Interviewer: The target is a ParE-like toxin domain from a bacterial type II toxin-antitoxin system: MRLLETAKFQRLRKRLKDRQEHDALKEAVLRILEDPSAGKKLKGEFKDLLSYRFQVRGRARRLIYKRDGDTITLLSFGPRQGVYK

The starting nanobody, numbered sequentially along its chain, is: QVQLQESGGGLVQPGGSLRLSCAASGRTDEDALNSWFRQAPGKEREFVATARFSRNRTFYADSVQGRFTVSRDNAKNTVYLQMNSLKPEDTAVYYCAIVYLSDYGVEYDYWGQGTQVTVSS

Here is the predicted structure of the unmutated complex.
């Protein structure tokens, strides 16, 4: 399994200062790696992308990624609004 | 650093069983993801199974569900893939891998050299 980050994902991850949000993101990434069926395929203009729902202190977050063979590319995360930009 | 070595492959008849081993040398993180993949000639490498032993979670590809089992030695440096009810379609080179994340970002997996499993009459 190969795991890649986009420049956007890396910037978003590095801006996290909250330990709980950092730990929740790490757990979400591990979940999509361990379970090929974890994410939901998106539709429309994002049809090649997957979304995995997770929570931080009860607040919903999405992890946006793609899976190509043995490679997973992490694209974005955050609240549902704006996460696709 | 971690080095991985697979073993236990061989030639077996359909319906037979094999147990593959993945021995790790070096120190691994407690919250690592242990994985098995396989690659048949002319095909892309495909997922077989994962285990996150710290959380007691395992996942299997549909094609092996109910026939293959991932487990770990009590010494925790060896992961096993028990393969039962083997079929010719299971013929492949089998790889183990370990993936983990650190505070500094995404860490890469470590891969073994592979072990050949051949299921044939």
């Amino acid at each position: 399994m190969r795991l890649l980050e986009t420049a956007k994902f890396q910037r978003l991850r590095k801006r996290l200062k909250d330990r709980q949000e950092h730990d929740a993101l790490k757990e979400a990434v591990l979940r999509i790696l361990e379970d090929p069926s974890a994410g939901k395929k998106l539709k429309g203009e994002f049809k090649d992308l997957l979304s995995y729902r997770f929570q931080v202190r009860g607040r919903a977050r999405r992890l946006i990624y793609k899976r190509d063979g043995d490679t997973i590319t992490l694209l974005s995360f955050g609240p549902r609004q704006g996460v696709y930009k | 650093q971690v080095q991985l070595q697979e073993s236990g492959g061989g030639l077996v008849q359909p319906g037979g069983s094999l147990r593959l081993s993945c021995a790790a040398s070096g120190r691994t993180d407690e919250d690592a993801l242990n994985s098995w993949f396989r690659q048949a000639p002319g095909k892309e490498r495909e997922f077989v199974a994962t285990a996150r032993f710290s959380r007691n979670r395992t996942f299997y590809a549909d094609s092996v569900q109910g026939r293959f089992t991932v487990s770990r030695d009590n010494a925790k440096n060896t992961v096993y893939l028990q393969m039962n009810s083997l079929k010719p379609e299971d013929t492949a080179v089998y790889y183990c891998a370990i993936v983990y994340l650190s505070d500094y970002g995404v860490e890469y997996d470590y891969w073994g050299q592979g072990t050949q499993v051949t299921v044939s009459s």

How does it sit?

Designer: Its CDR2 lies against a target helix, with Arg52 and Arg57 pairing with the target's Glu27, and Arg57 also with Glu34. In CDR3, Leu101 rests on the same helix. Framework residues Phe37 and Trp111 cover the target's Met1, while Arg45 pairs with its Asp70. These structures are computed, and every effect on binding comes from calculation rather than experiment.

Interviewer: Each candidate is compared with the parent, the best design so far. What about R52K+L101N?

Designer: Besides its salt bridge, Arg52 touches the target's Leu30; Leu101 covers target Lys26, Val29 and Leu30. The candidate is a far poorer predicted binder, with no reliable pose. Lysine keeps the charge but lacks arginine's broad hydrogen-bonding tip, and asparagine is polar for that greasy patch. Either could be responsible.

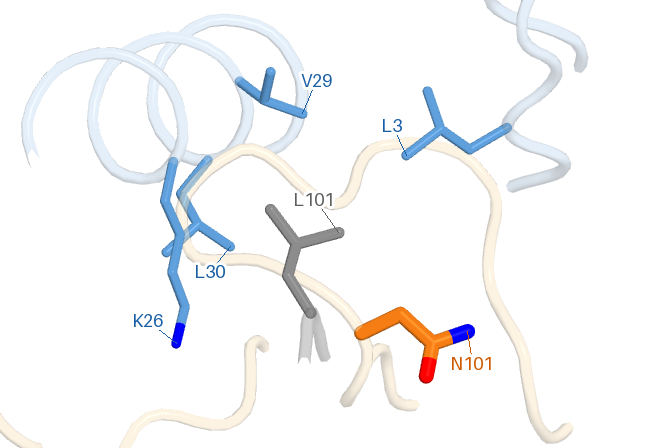
L101N on the parent's pose near Lys26, Val29 and Leu30, with the old side chain gray, the new orange and target residues blue. Dashes in these pictures mark polar contacts in a single prediction; a bond that most other predictions lack is treated as absent in the text.

Interviewer: And F59W+D103H?

Designer: Phe59 in CDR2 lies against the target's Glu34 and Asp35; Asp103 in CDR3 grazes its His22. Predicted affinity is lower, and the placement becomes uncertain. Tryptophan may be too bulky there, though histidine could contribute.

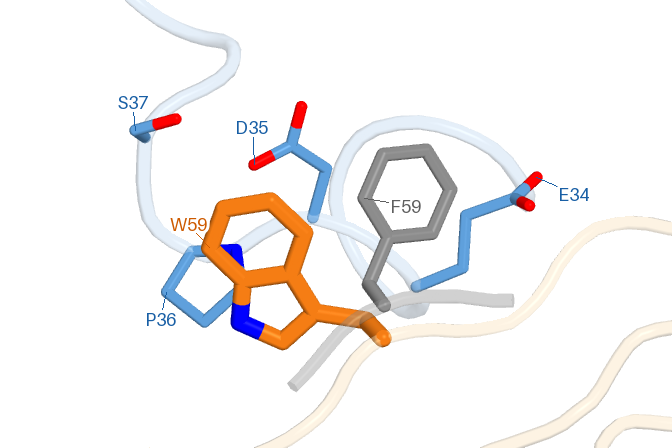
F59W beside target Glu34, Asp35 and Pro36.

Interviewer: How does Y104S+G105M+V106L fare in CDR3?

Designer: Tyr104 brushes the target's Arg13, Gly105 has no lasting contact, and Val106 touches target Leu3. The modelled interface improves, making this the parent. The pose shifts: Met105 reaches target Arg13, Leu25 and Lys26, and the binder's Asp103 pairs with Lys26, although Leu106 leaves Leu3. Methionine's added packing may help, as may the rearranged loop.

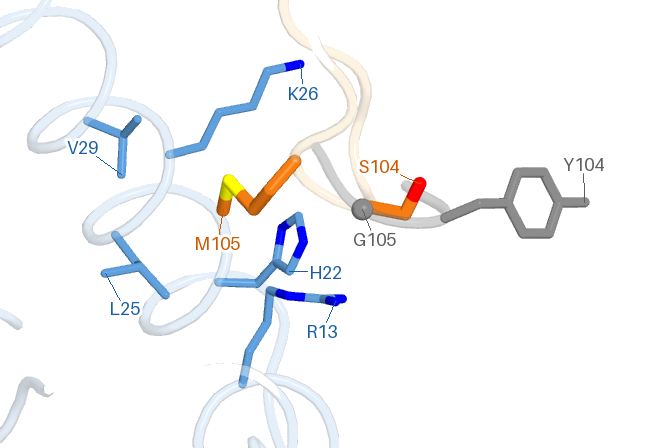
G105M and Y104S near target Arg13, Leu25 and Lys26.

Interviewer: What happens with R57Q+F59G+L101Q+S104D?

Designer: Arg57 bridges the target's Glu27 and Glu34, Phe59 and Leu101 pack as described, and Ser104 skims target Arg13. The calculation strongly disfavors this candidate and finds no dependable pose. Removing a charge and hydrophobic packing together probably costs too much.

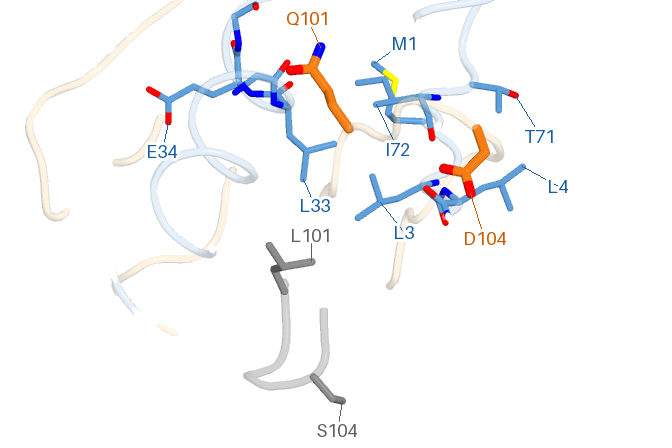
L101Q and S104D on the parent's pose, with target Leu3, Leu33 and Glu34 among the residues drawn.

Interviewer: And L33I+R57Y+S104T?

Designer: The binder's Leu33, in CDR1, meets the target's own Leu33 and Glu34; Arg57 holds the glutamates and Ser104 lies near target Arg13. Predicted binding is much weaker, without a settled pose. Tyrosine cannot form Arg57's salt bridges, but the branched isoleucine or threonine might also fit badly.

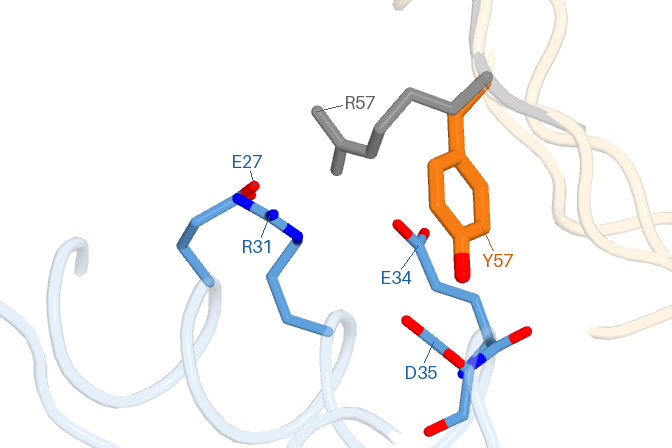
R57Y on the parent's pose, near target Glu27, Arg31 and Glu34.

Interviewer: What about D29F+L33V in CDR1?

Designer: Asp29 has no regular partner, and Leu33 still meets target Leu33 and Glu34. This is a better predicted binder and becomes the parent. Val33 keeps those contacts, while Phe29 stays off the target. The binder's Thr50 regains a hydrogen bond to the target's Glu34 backbone, lost in the earlier shift, and Arg52 now packs against Glu34. Perhaps the smaller valine lets CDR2 settle closer.

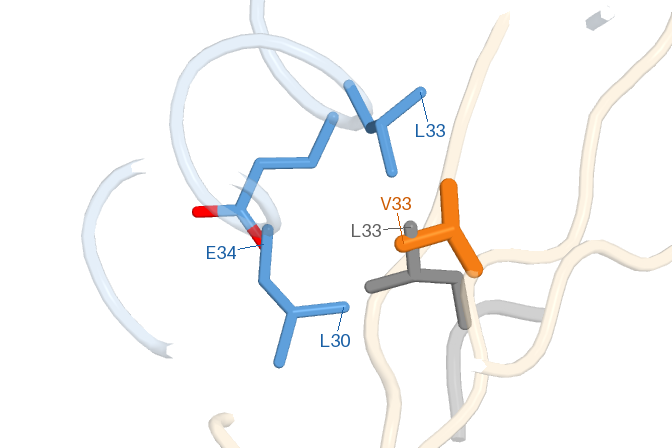
L33V facing target Leu30, Leu33 and Glu34.

Interviewer: How about S102D+M105G?

Designer: Ser102 in CDR3 just reaches the target's Lys26; Met105 lies against its Arg13, Lys26 and Val29. The modelled interface deteriorates. Asp102 forms no salt bridge and Gly105 only grazes Arg13, so lost methionine packing may matter in this loop, despite small gains elsewhere.

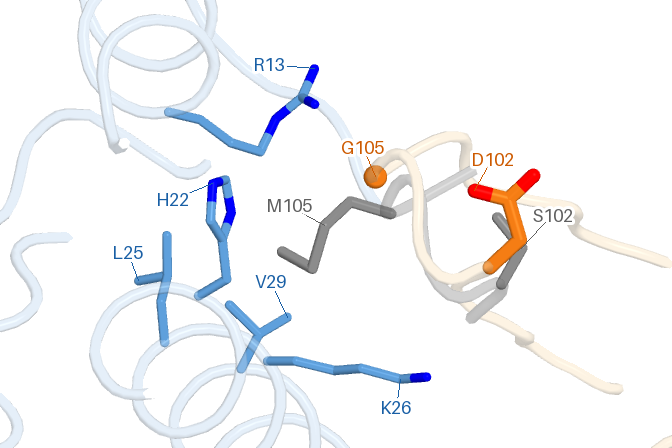
M105G and S102D near target Arg13, Lys26 and Val29.

Interviewer: And V33D+F59Y+L101F+S104D?

Designer: Val33, Phe59 and Leu101 pack along the target from Lys26 to Pro36, and Ser104's backbone bonds to target Arg13. The candidate is predicted to bind more weakly. It sits differently: Asp33 pairs with target Lys26, Asp104 with Arg13, Tyr59 bonds to Glu27, and Phe101 moves to Arg19. New salt bridges apparently fail to repay the original packing.

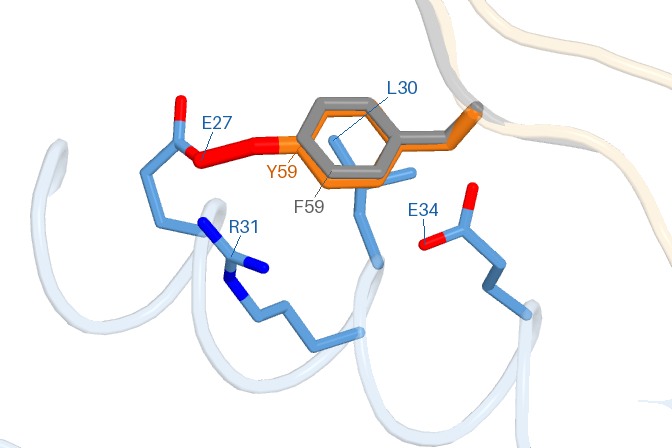
F59Y near target Glu27, Leu30 and Glu34, with the parent laid onto the new pose.

Interviewer: What does T50Y+F59S do in CDR2?

Designer: Thr50 bonds to the target's Glu34 backbone, and Phe59 covers Glu34, Asp35 and Pro36. Predicted affinity is far lower, and no convincing pose emerges. Tyrosine may crowd a snug spot, while serine gives up the ring's broad contact.

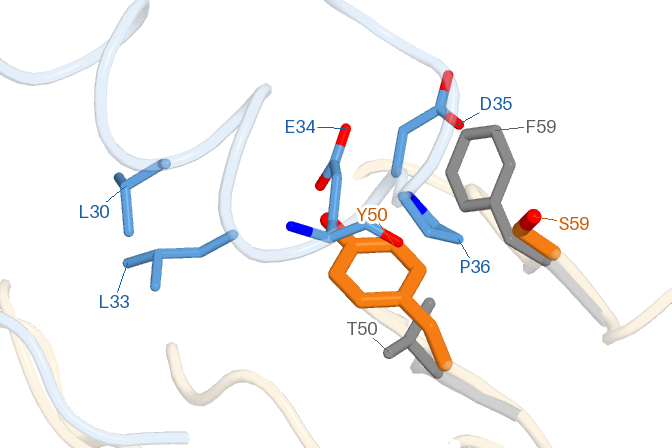
T50Y and F59S on the parent's pose, near target Glu34, Asp35 and Pro36.

Interviewer: And D103P+Y108S in CDR3?

Designer: Asp103 pairs with the target's Arg19 and Lys26, and its backbone bonds to His22. Tyr108 has no steady partner. The calculation favors this candidate, our new parent. Pro103 merely brushes His22 and Ser108 stays clear, but the binder's Ser35 bonds to the target's Met1 backbone, Val99 reaches target Leu3, and Leu101 packs on Lys26. Proline may steady the loop enough to outweigh the lost salt bridges.

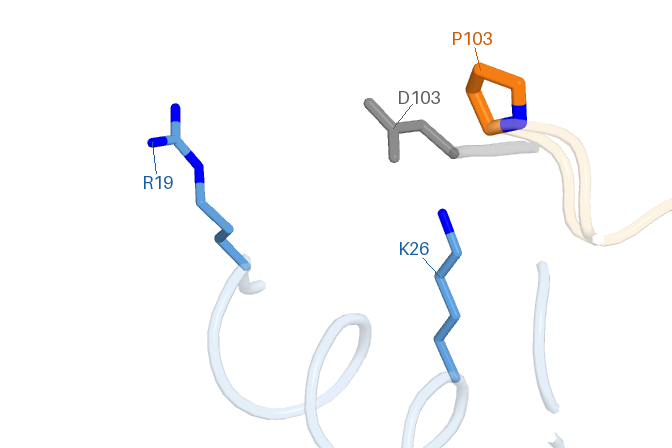
D103P near target Arg19 and Lys26.

Interviewer: What about A97L+L101Y+P103N+E107K?

Designer: In CDR3, Ala97 grazes target Met1 and Pro103 His22. Leu101 covers its usual patch, and Glu107 touches target Leu3 near the like-charged Glu5. This is a poorer predicted binder. Tyr101 trades Leu30 for Arg13, Lys107 finds no partner, and contacts with target Met1 and Asp70 are lost. The larger residues may unseat the framework.

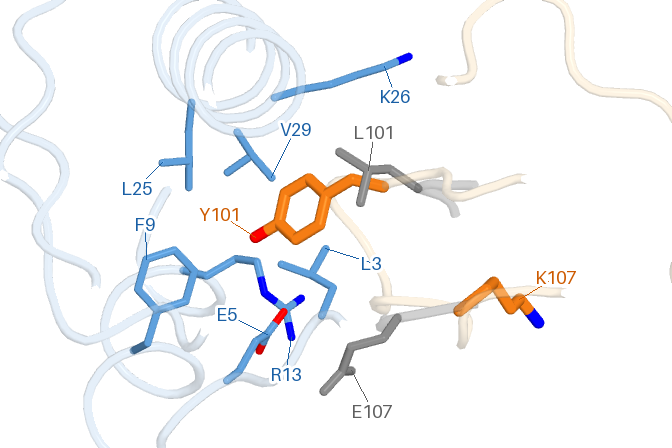
L101Y and E107K near target Leu3, Glu5, Arg13 and Val29.

Interviewer: And R57S+Y100Q+M105G+E107G?

Designer: Arg57 bridges the target's glutamates but sits near its positive Arg31. Tyr100 makes no lasting contact, Met105 packs around target Lys26, and Glu107 remains near Glu5. Predicted affinity is higher, so this becomes the parent. Ser57 hydrogen-bonds to target Glu34, and the binder's Arg55 steps in to pair with it, though also near Arg31. Gly107 removes a likely repulsion. Gly105 makes little contact, so methionine is evidently dispensable in this combination.

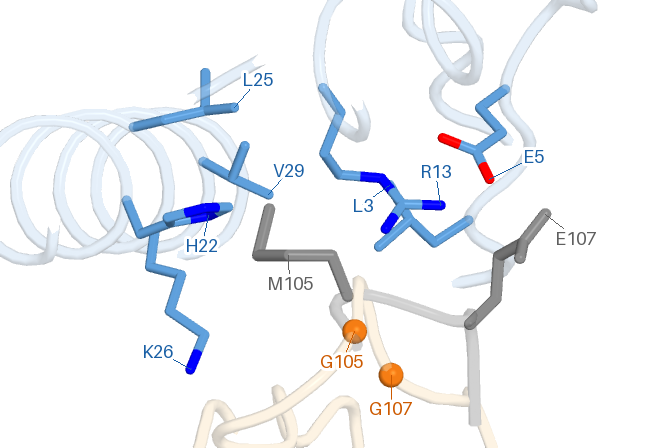
M105G and E107G near target Glu5, Arg13 and Lys26.

Interviewer: How does R52Q+R55G+D109S turn out?

Designer: Arg52 now pairs with target Glu27 and Glu34, and Arg55 with Glu34. Asp109 in CDR3 touches target Arg2 and bonds to the Leu3 backbone. The modelled interface deteriorates sharply, leaving no trustworthy pose. Stripping away the glutamates' positive partners is a likely cause.

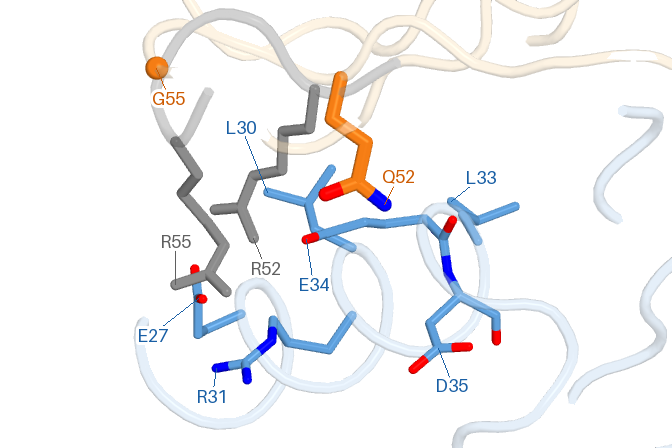
R52Q and R55G on the parent's pose, near target Glu27, Arg31 and Glu34.

Interviewer: And S57G+S102F+S104A+D109E?

Designer: Ser57 bonds to target Glu34, Ser102's backbone bonds to Lys26, Ser104 skims Lys26, and Asp109 holds the Leu3 backbone. This is strongly disfavored by the calculation, with no clear placement. Glutamate may overreach that backbone, or phenylalanine crowd the loop; the effects cannot be separated.

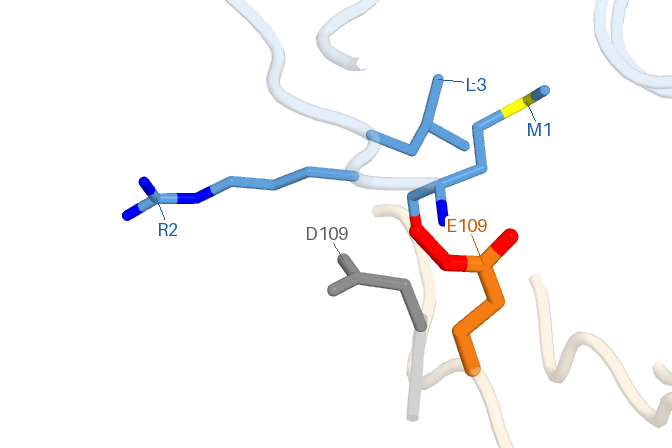
D109E beside target Met1, Arg2 and Leu3.

Interviewer: What about L101V+G105L?

Designer: Leu101 covers target Lys26, Val29 and Leu30, while Gly105 lightly touches Arg13 and Lys26. Predicted affinity is essentially unchanged, and the parent stays. Val101 loses Val29, Leu105 packs against Arg13, His22, Leu25 and Lys26, and the binder's Leu106 leaves target Leu3 and Glu5. Gains and losses seem to cancel.

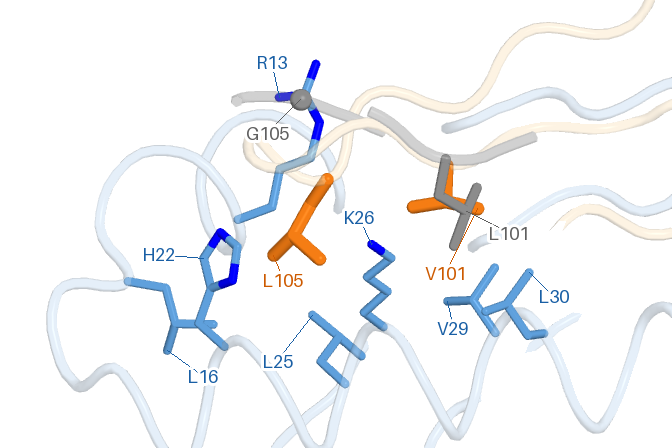
L101V and G105L near target Leu25, Lys26, Val29 and Leu30.

Interviewer: And T28V+S102D?

Designer: Thr28 in CDR1 is off the interface; Ser102's backbone bonds to target Lys26. The candidate is predicted to bind more tightly and becomes the parent. Val28 has no steady contact and Asp102 hardly meets Lys26, so their own contacts don't explain it. The benefit may be indirect: the binder's Asp31 moves from beside the like-charged target Glu27 to pair with Lys26 and touch Leu30.

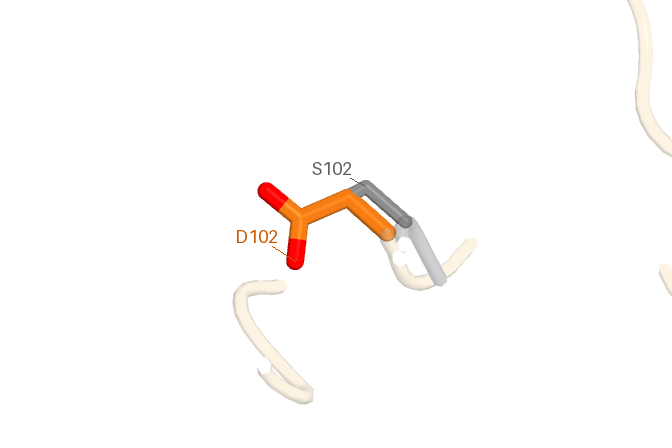
S102D, with no target residue close enough to be drawn.

Interviewer: What happens with R52G+S104R?

Designer: Arg52 holds the target's glutamates and touches Leu30; Ser104's backbone bonds to target Arg13. This is a much poorer predicted binder, lacking a reliable pose. Glycine removes Arg52's charge and packing, and Arg104 could be repelled by Arg13.

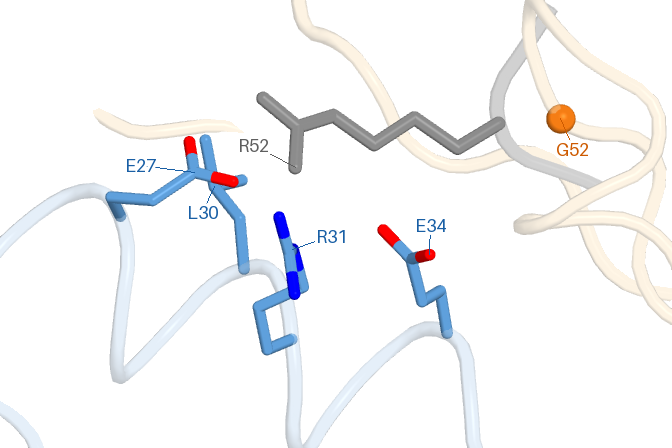
R52G on the parent's pose, near target Glu27, Leu30 and Glu34.

Interviewer: And R52Q+D102R?

Designer: Arg52 has those same partners, and Asp102 lies at the edge of target Lys26. Predicted affinity falls steeply, and the pose is unresolved. Glutamine cannot supply the salt bridges, and Arg102 would put positive charge near a lysine; both may hurt.

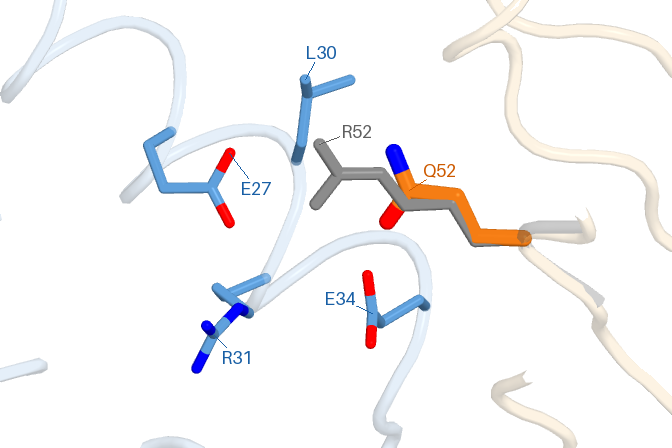
R52Q on the parent's pose, near target Glu27, Arg31 and Glu34.

Interviewer: Which design comes out best overall?

Designer: The one carrying Y104S+G105M+V106L, D29F+L33V, D103P+Y108S, R57S+Y100Q+M105G+E107G and T28V+S102D, with position 105 back at glycine. It is a far better predicted binder than the start, with a confidently modelled interface.

Its sequence is: QVQLQESGGGLVQPGGSLRLSCAASGRVFEDAVNSWFRQAPGKEREFVATARFSRNSTFYADSVQGRFTVSRDNAKNTVYLQMNSLKPEDTAVYYCAIVQLDPSGLGSDYWGQGTQVTVSS

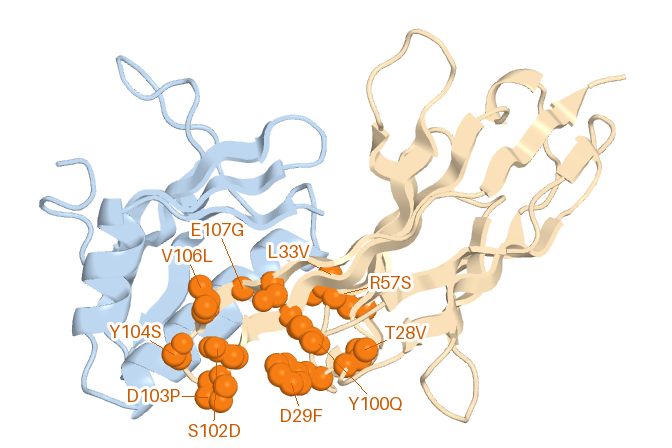
The final complex, target pale blue and binder pale orange, with side chains that differ from the start as orange spheres.

Interviewer: So what does this target want from a binder?

Designer: The predictions favor matching both the charges and the greasy face of its helix. Binder Arg52 pairs with target Glu27 and Glu34, supported at Glu34 by Arg55, Ser57 and Thr50, while binder Asp31 meets Lys26. Moderate aliphatic side chains, Leu101 and Val33, suit target Val29, Leu30 and Leu33, and Phe59 covers the stretch from Glu34 to Pro36.

At the target's N-terminus, they favor hydrophobic cover from Phe37, Val99 and Trp111, with hydrogen bonds from Ser35 and Asp109 to its backbone. Framework Arg45 pairs with the nearby target Asp70.

They disfavor candidates that replace Arg52 or Phe59, make position 101 polar or aromatic, or put arginine at 102 or 104, near the target's positive Lys26 and Arg13. Those swaps always come with others, so individual blame remains an inference. Extra salt bridges or bulk alone do not ensure higher predicted affinity; the calculation favors keeping the central packing and charge pairs in place.